# Reading a nanobody interface on a PTS EIIA type-2 domain

The target is a PTS EIIA type-2 domain-containing protein from the candidate phyla of bacteria, and its sequence here may cover only one domain. Its binding site combines a helical surface with a neighboring strand and loops.

Target sequence: MVNISGFLKKENVILNIKSKTKDGALEEIVNKIDLTKEKKELVLLSLKQREVLGTTGIGSSIAIPHARSVVLNKLCLYVGLSRTGIEYDSMDGKPVYILFLIIAPPLDTSNQYLILLGKIASLSKKLVRKKGYLKVENEDQLIALIKKYENDIEDEL

Starting nanobody (VHH): QWQLVESGGGLVQAGGSLRLSCTASGFTFSTRDMGWYRQTAGNEREWVAWILTDDKIFYADSVKGRFTISRDNAKNTVYLQMNSLKPEDTAVYYCAAQNVAGDDFSWGQGTPVTVSS

Predicted starting complex, target first:
């Protein structure tokens, strides 16, 4: 079973993205990945190349930057919060406040990448409605919130 | 339909050299990042080398300094020059190209390389 919360630990969370630009925010998150500098450069380039094909800012404060990268042998998920907003060229023309950054290996025989992308898109609708992420103070709280919303199906009223 | 065809594999003694080639058809070669993977029996495919459309190059630590990747856009071909070969380099070598959407990869059928001690 592919669950968003199953990919998250404290080290996969950035609570306060400083950058106000798309490229800066992507770089901030990629710098948290446990890779050599050379491999981080390739991951960042893969993400930027994907963005050129069309923004991953899906609207409603959310971006899902994603790419496949040769330097990874397992799927990685990072979550970033911006308190001030990121100019992301989102589909709705508004800033991004939450990024779900997904990097997958080129070969994914279990289809985890596509399943995870779909689940994050679905979760994003709930995050927009509830906005509980505005109150989060530490990484564990954000992970718990994501887990709660992942498990909730019809909790909005 | 795209195709990637590898060639140049074979048997070589340790310390020797081989040059692998991968010729592409069915897509615009010059717009694709390309490279090589390898797979030993019982293991997942391992990244070896990657070359971008602007010719920036990346290697796995295990082959850095011994292997050289290059591309010839006029011939739609990517090469892997493998020098100072070791028995640990024995594997099936796969050519790979990243598609335009960045969300999938095209693979060749593989060319076996055996490095004897």

Numbering runs sequentially along each chain and follows no antibody scheme. The target's site offers hydrophobic side chains, including L42, L45, V70, V71, P106 and L107, alongside the charged E38, K39, E41 and R68. The binder meets it with both its framework and its variable loops, the CDRs.

All structures and binding effects described here come from computer prediction, not from experiments. Each trial alters the parent, meaning the best design so far, and is judged against it. Substitutions are always in the binder.

## 1. Positions 57 and 58

In CDR2, I57 grazes target E38, while F58 rests against target E38 and L42. What follows from I to T at position 57 together with F to Y at position 58?

The pair is predicted to be advantageous and becomes the parent. T57 and Y58 keep much the same contacts. Added hydroxyl groups may suit the acidic edge of the site, but neither substitution can be credited separately.

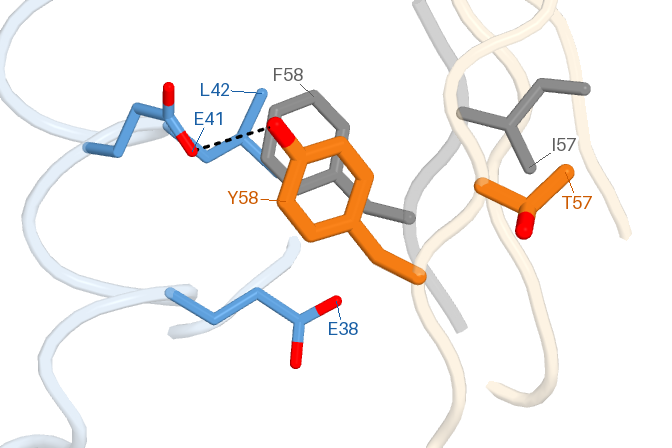
I to T at position 57 and F to Y at position 58, with old side chains gray, new ones orange, and target E38, E41 and L42 blue. Throughout, dashed lines are the polar contacts of just the one model drawn; the text goes by what most predictions agree on, which may be fewer bonds.

## 2. Position 50

W50 of CDR2 lies against target L42 and V70. How does W to F at position 50 fare?

It is inferior by the score, and the parent stays. The variant cannot be placed reliably on the target. A single ring plausibly covers the two hydrophobic side chains less fully than tryptophan's double ring.

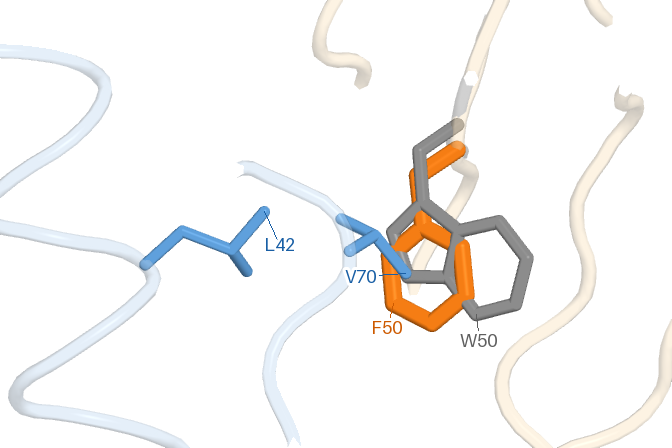
W to F at position 50, with target L42 and V70.

## 3. Position 56

K56 in CDR2 forms a salt bridge with target E41. What does K to H at position 56 do?

The substitution is predicted to be tolerated, ranking about level with the parent, and is not carried forward. H56 has no lasting target contact, while binder L52 settles against target L45. That packing may offset the lost bridge, or the bridge may be worth little.

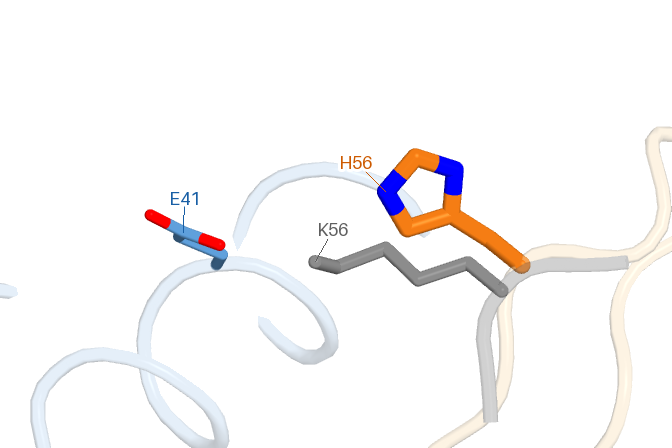
K to H at position 56, with target E41.

## 4. Positions 50 and 104

Binder W50 covers target L42 and V70, whereas D104 in CDR3 has no steady partner. What happens when W to F at position 50 joins D to L at position 104?

This combination is predicted to be very harmful, and no dependable pose emerges. It falls further than F50 alone, hinting that L104 adds a cost, though no contact shows why.

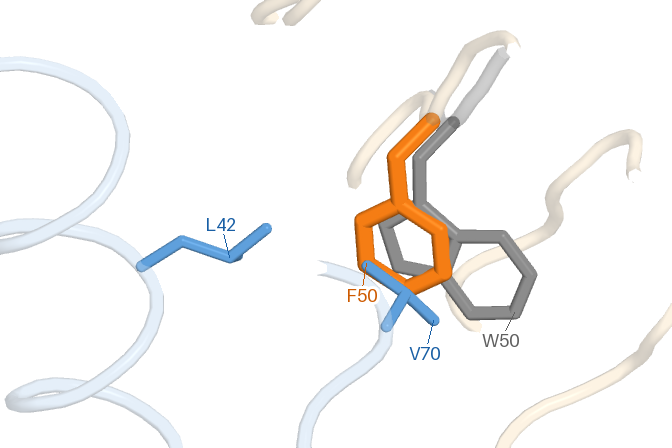
W to F at position 50, beside target L42 and V70.

## 5. Position 50

How does W to V at position 50 affect the design, putting a branched aliphatic side chain where tryptophan meets target L42 and V70?

By the score, the variant is far inferior. Its placement is uncertain, but valine is probably too short to span the patch, despite being hydrophobic.

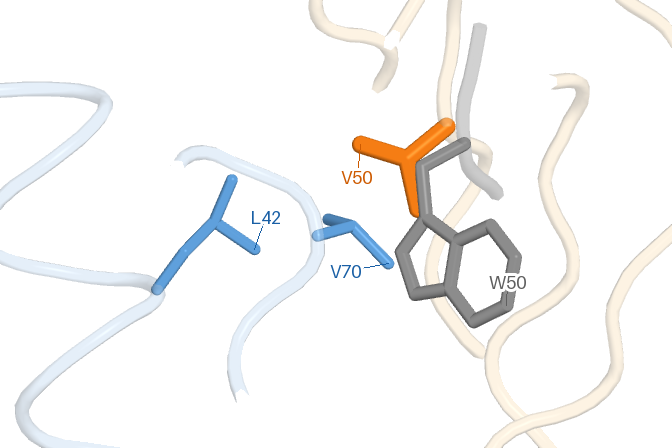
W to V at position 50, with target L42 and V70.

## 6. Position 104

Binder D104 makes no consistent contact with the target. What comes of reversing its charge, with D to R at position 104?

The reversal is predicted to be helpful, and R104 enters the parent. It has no steady target contact either. Its neighbor D103 gains a backbone hydrogen bond to target R68, while giving up packing on that residue and a hydrogen bond to target Y113. The benefit may be indirect, through loop shape or overall charge.

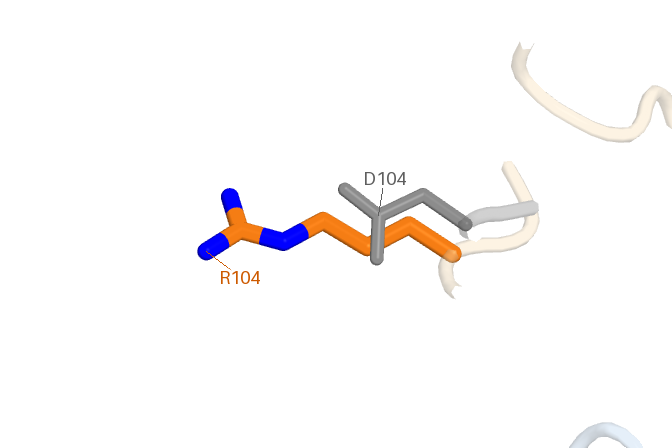
D to R at position 104, with no target residue near enough to draw.

## 7. Positions 56 and 101

Binder K56 now only brushes target E41, and A101 in CDR3 brushes target L53. What is the effect of K to H at position 56 with A to I at position 101?

Together they are predicted to be damaging. H56 has no stable contact, and I101 still only skims target L53. Since H56 is tolerated in an earlier parent, suspicion falls on the bulkier isoleucine, although it is not tested alone.

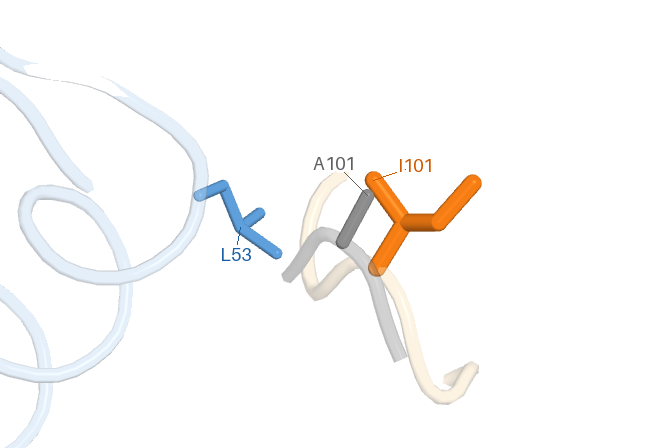
A to I at position 101, with target L53.

## 8. Position 58

The ring of binder Y58 leans on target E38 and L42. Where does Y to I at position 58 rank?

It is far inferior by the score, with no trustworthy pose. A short, branched side chain may be unable to replace the ring's broad face.

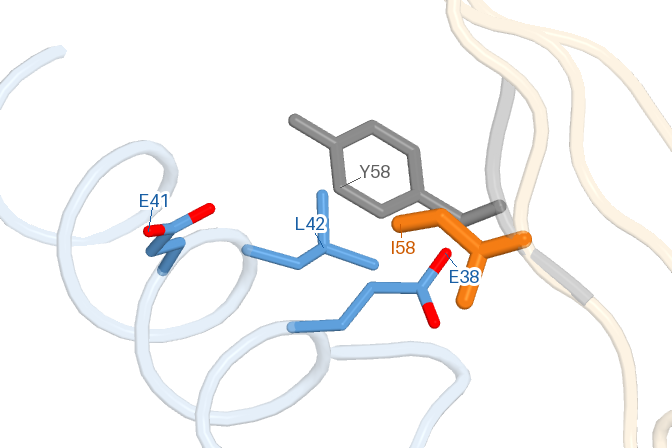
Y to I at position 58, with target E38, E41 and L42.

## 9. Position 58

Leucine branches farther from the backbone than isoleucine does. What does Y to L at position 58 bring to the spot where tyrosine meets target E38 and L42?

The substitution is predicted to be strongly damaging. Again the complex is too uncertain to read, but the two aliphatic variants suggest that hydrophobicity alone is insufficient here.

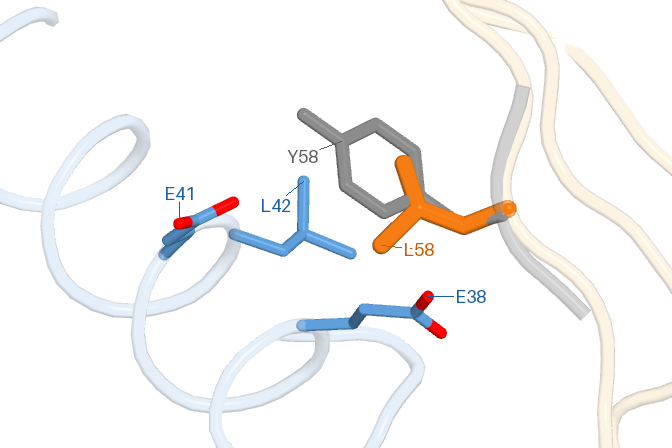
Y to L at position 58, with target E38, E41 and L42.

## 10. Position 50

The parent now carries R104, and its W50 still sits on target L42 and V70. How does W to F at position 50 behave in this setting?

Here it is predicted to be very harmful. F50 keeps target V70 but loses L42, while binder Y37 picks up packing against target P106. This supports the idea that the larger ring is needed to reach both L42 and V70.

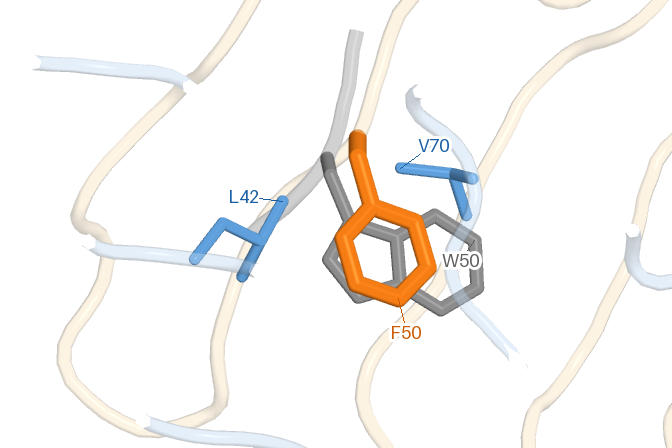
W to F at position 50, shown with target L42 and V70.

## 11. Positions 58 and 105

Binder Y58 contacts target E38 and L42, and F105 in CDR3 nestles against target R68, V70 and P106. What results from Y to D at position 58 plus F to W at position 105?

The design is far inferior by the score and lacks a reliable pose. Aspartate may be repelled by target E38, and tryptophan may crowd its neighbors, but their effects cannot be separated.

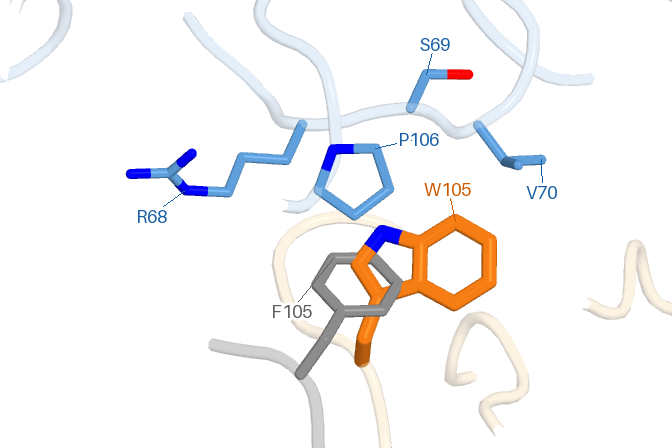
F to W at position 105, with target R68, S69, V70 and P106.

## 12. Position 50

What if a small polar residue replaces the ring lying on target L42 and V70, through W to S at position 50?

Serine is predicted to be severely damaging. No clear binding arrangement emerges. Like the other smaller replacements, it probably leaves the hydrophobic patch poorly covered.

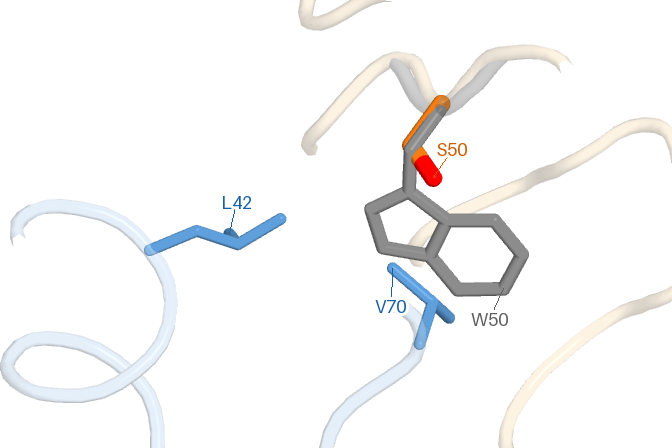
W to S at position 50, laid onto the earlier design's pose, with target L42 and V70.

## 13. Position 57

Binder T57 makes only glancing contact with target E38. How does T to L at position 57 compare?

Leucine is inferior by the score. It touches target E38 just as lightly, so contacts do not explain the difference. Threonine's polarity or backbone preference may suit this position better.

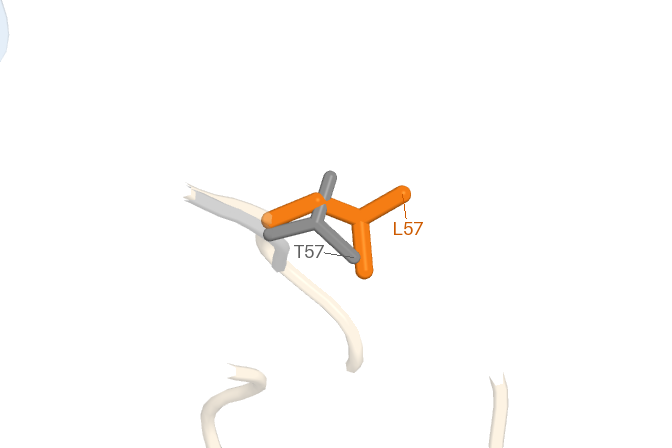
T to L at position 57, with no target residue near enough to draw.

## 14. Position 58

What happens with Y to H at position 58, which exchanges the ring resting on target E38 and L42 for another polar aromatic?

The exchange is predicted to be highly harmful. H58 keeps both contacts and even forms a hydrogen bond to target E38, but binder W50 loses its packing on target L42. Tyrosine may help organize the neighboring hydrophobic contacts in a way that an extra hydrogen bond cannot replace.

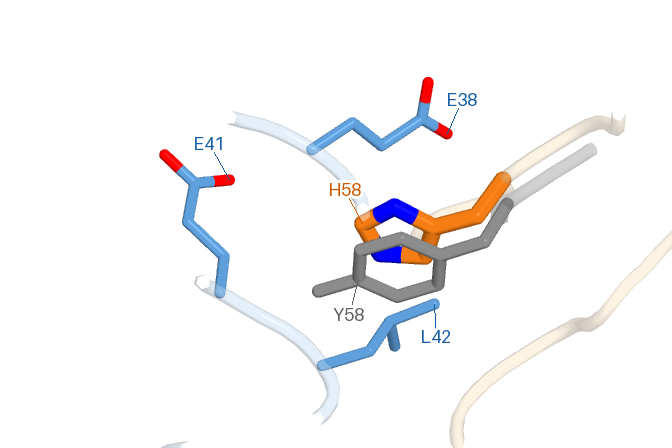
Y to H at position 58, with target E38, E41 and L42.

## 15. Positions 52 and 100

L52 in CDR2 lightly touches target L42 and L45, and V100 in CDR3 just reaches target L53. What do L to M at position 52 and V to A at position 100 do together?

They are predicted to be harmful. M52 grazes target L42 and Q49, and A100 has no persistent contact. Thinner hydrophobic coverage at the rim could be responsible, through either substitution or both.

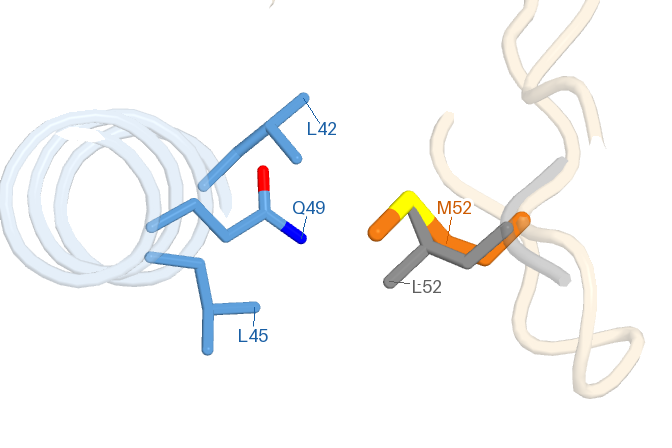
L to M at position 52, with target L42, L45 and Q49.

## 16. Position 32

R32 in CDR1 has no regular partner on the target. What follows from R to Y at position 32?

The variant is superior by the score and becomes the parent. Y32 makes no steady contact either, but the framework contacts shift. Binder Y37 gains a hydrogen bond to the backbone of target V70, binder E44 gains one to target N73, and binder W47 trades target V70 for K39. Binder D61 loses its salt bridge with target K39, and binder D103 its backbone hydrogen bond to target R68. The effect therefore seems indirect, perhaps a change in how the nanobody sits.

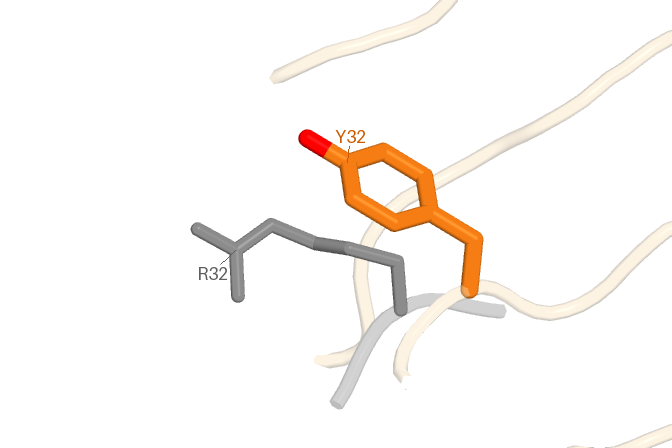
R to Y at position 32, with no target residue near enough to draw.

## 17. Position 105

Binder F105 now presses on target P106 and L107. How does a flexible side chain fare there, with F to M at position 105?

Methionine is predicted to be very damaging. It retains target P106 but not L107. Binder Y37 and E44 lose their hydrogen bonds, binder W47 trades target L42 for V70, and binder D61 regains its bridge to target K39. A rigid ring may brace this end of the interface.

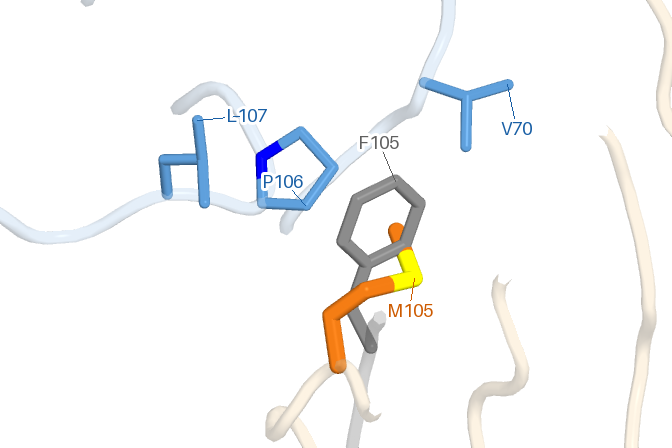
F to M at position 105, with target V70, P106 and L107.

## What the predictions favor

The best design is that of trial 16, which differs from the start by Y32, T57, Y58 and R104. It is far superior to the start by the score, and its interface is predicted with moderate confidence.

Final sequence: QWQLVESGGGLVQAGGSLRLSCTASGFTFSTYDMGWYRQTAGNEREWVAWILTDDKTYYADSVKGRFTISRDNAKNTVYLQMNSLKPEDTAVYYCAAQNVAGDRFSWGQGTPVTVSS

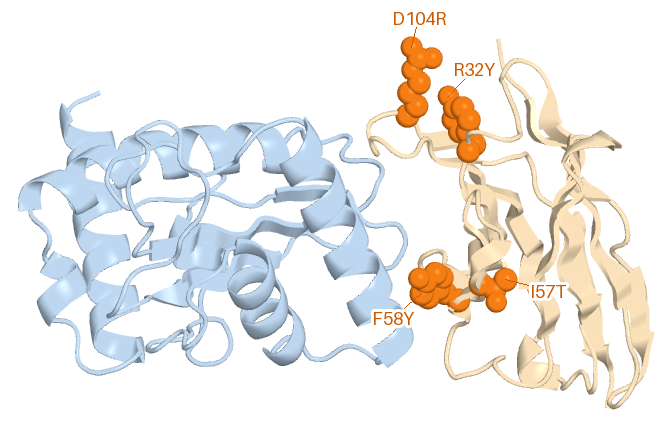
The whole final complex, with the target pale blue, the binder pale orange and side chains that differ from the start as orange spheres.

The predictions favor aromatic side chains over the target's hydrophobic patches: tryptophan at binder position 50 across L42 and V70, tyrosine at 58 against E41 and L42, and phenylalanine at 105 on P106 and L107. The binder's framework supports them in the model, with packing from Y37, W47 and W107, hydrogen bonds from Y37 and E44, and a salt bridge from K64 to target E38, though none of these is varied.

Away from the main contacts, the predictions prefer tyrosine at binder position 32, arginine at 104, and threonine over leucine at 57, while histidine alone at 56 appears harmless. They argue against smaller residues at 50, aliphatic residues or histidine at 58, and methionine at 105, even where such a change brings a new polar contact.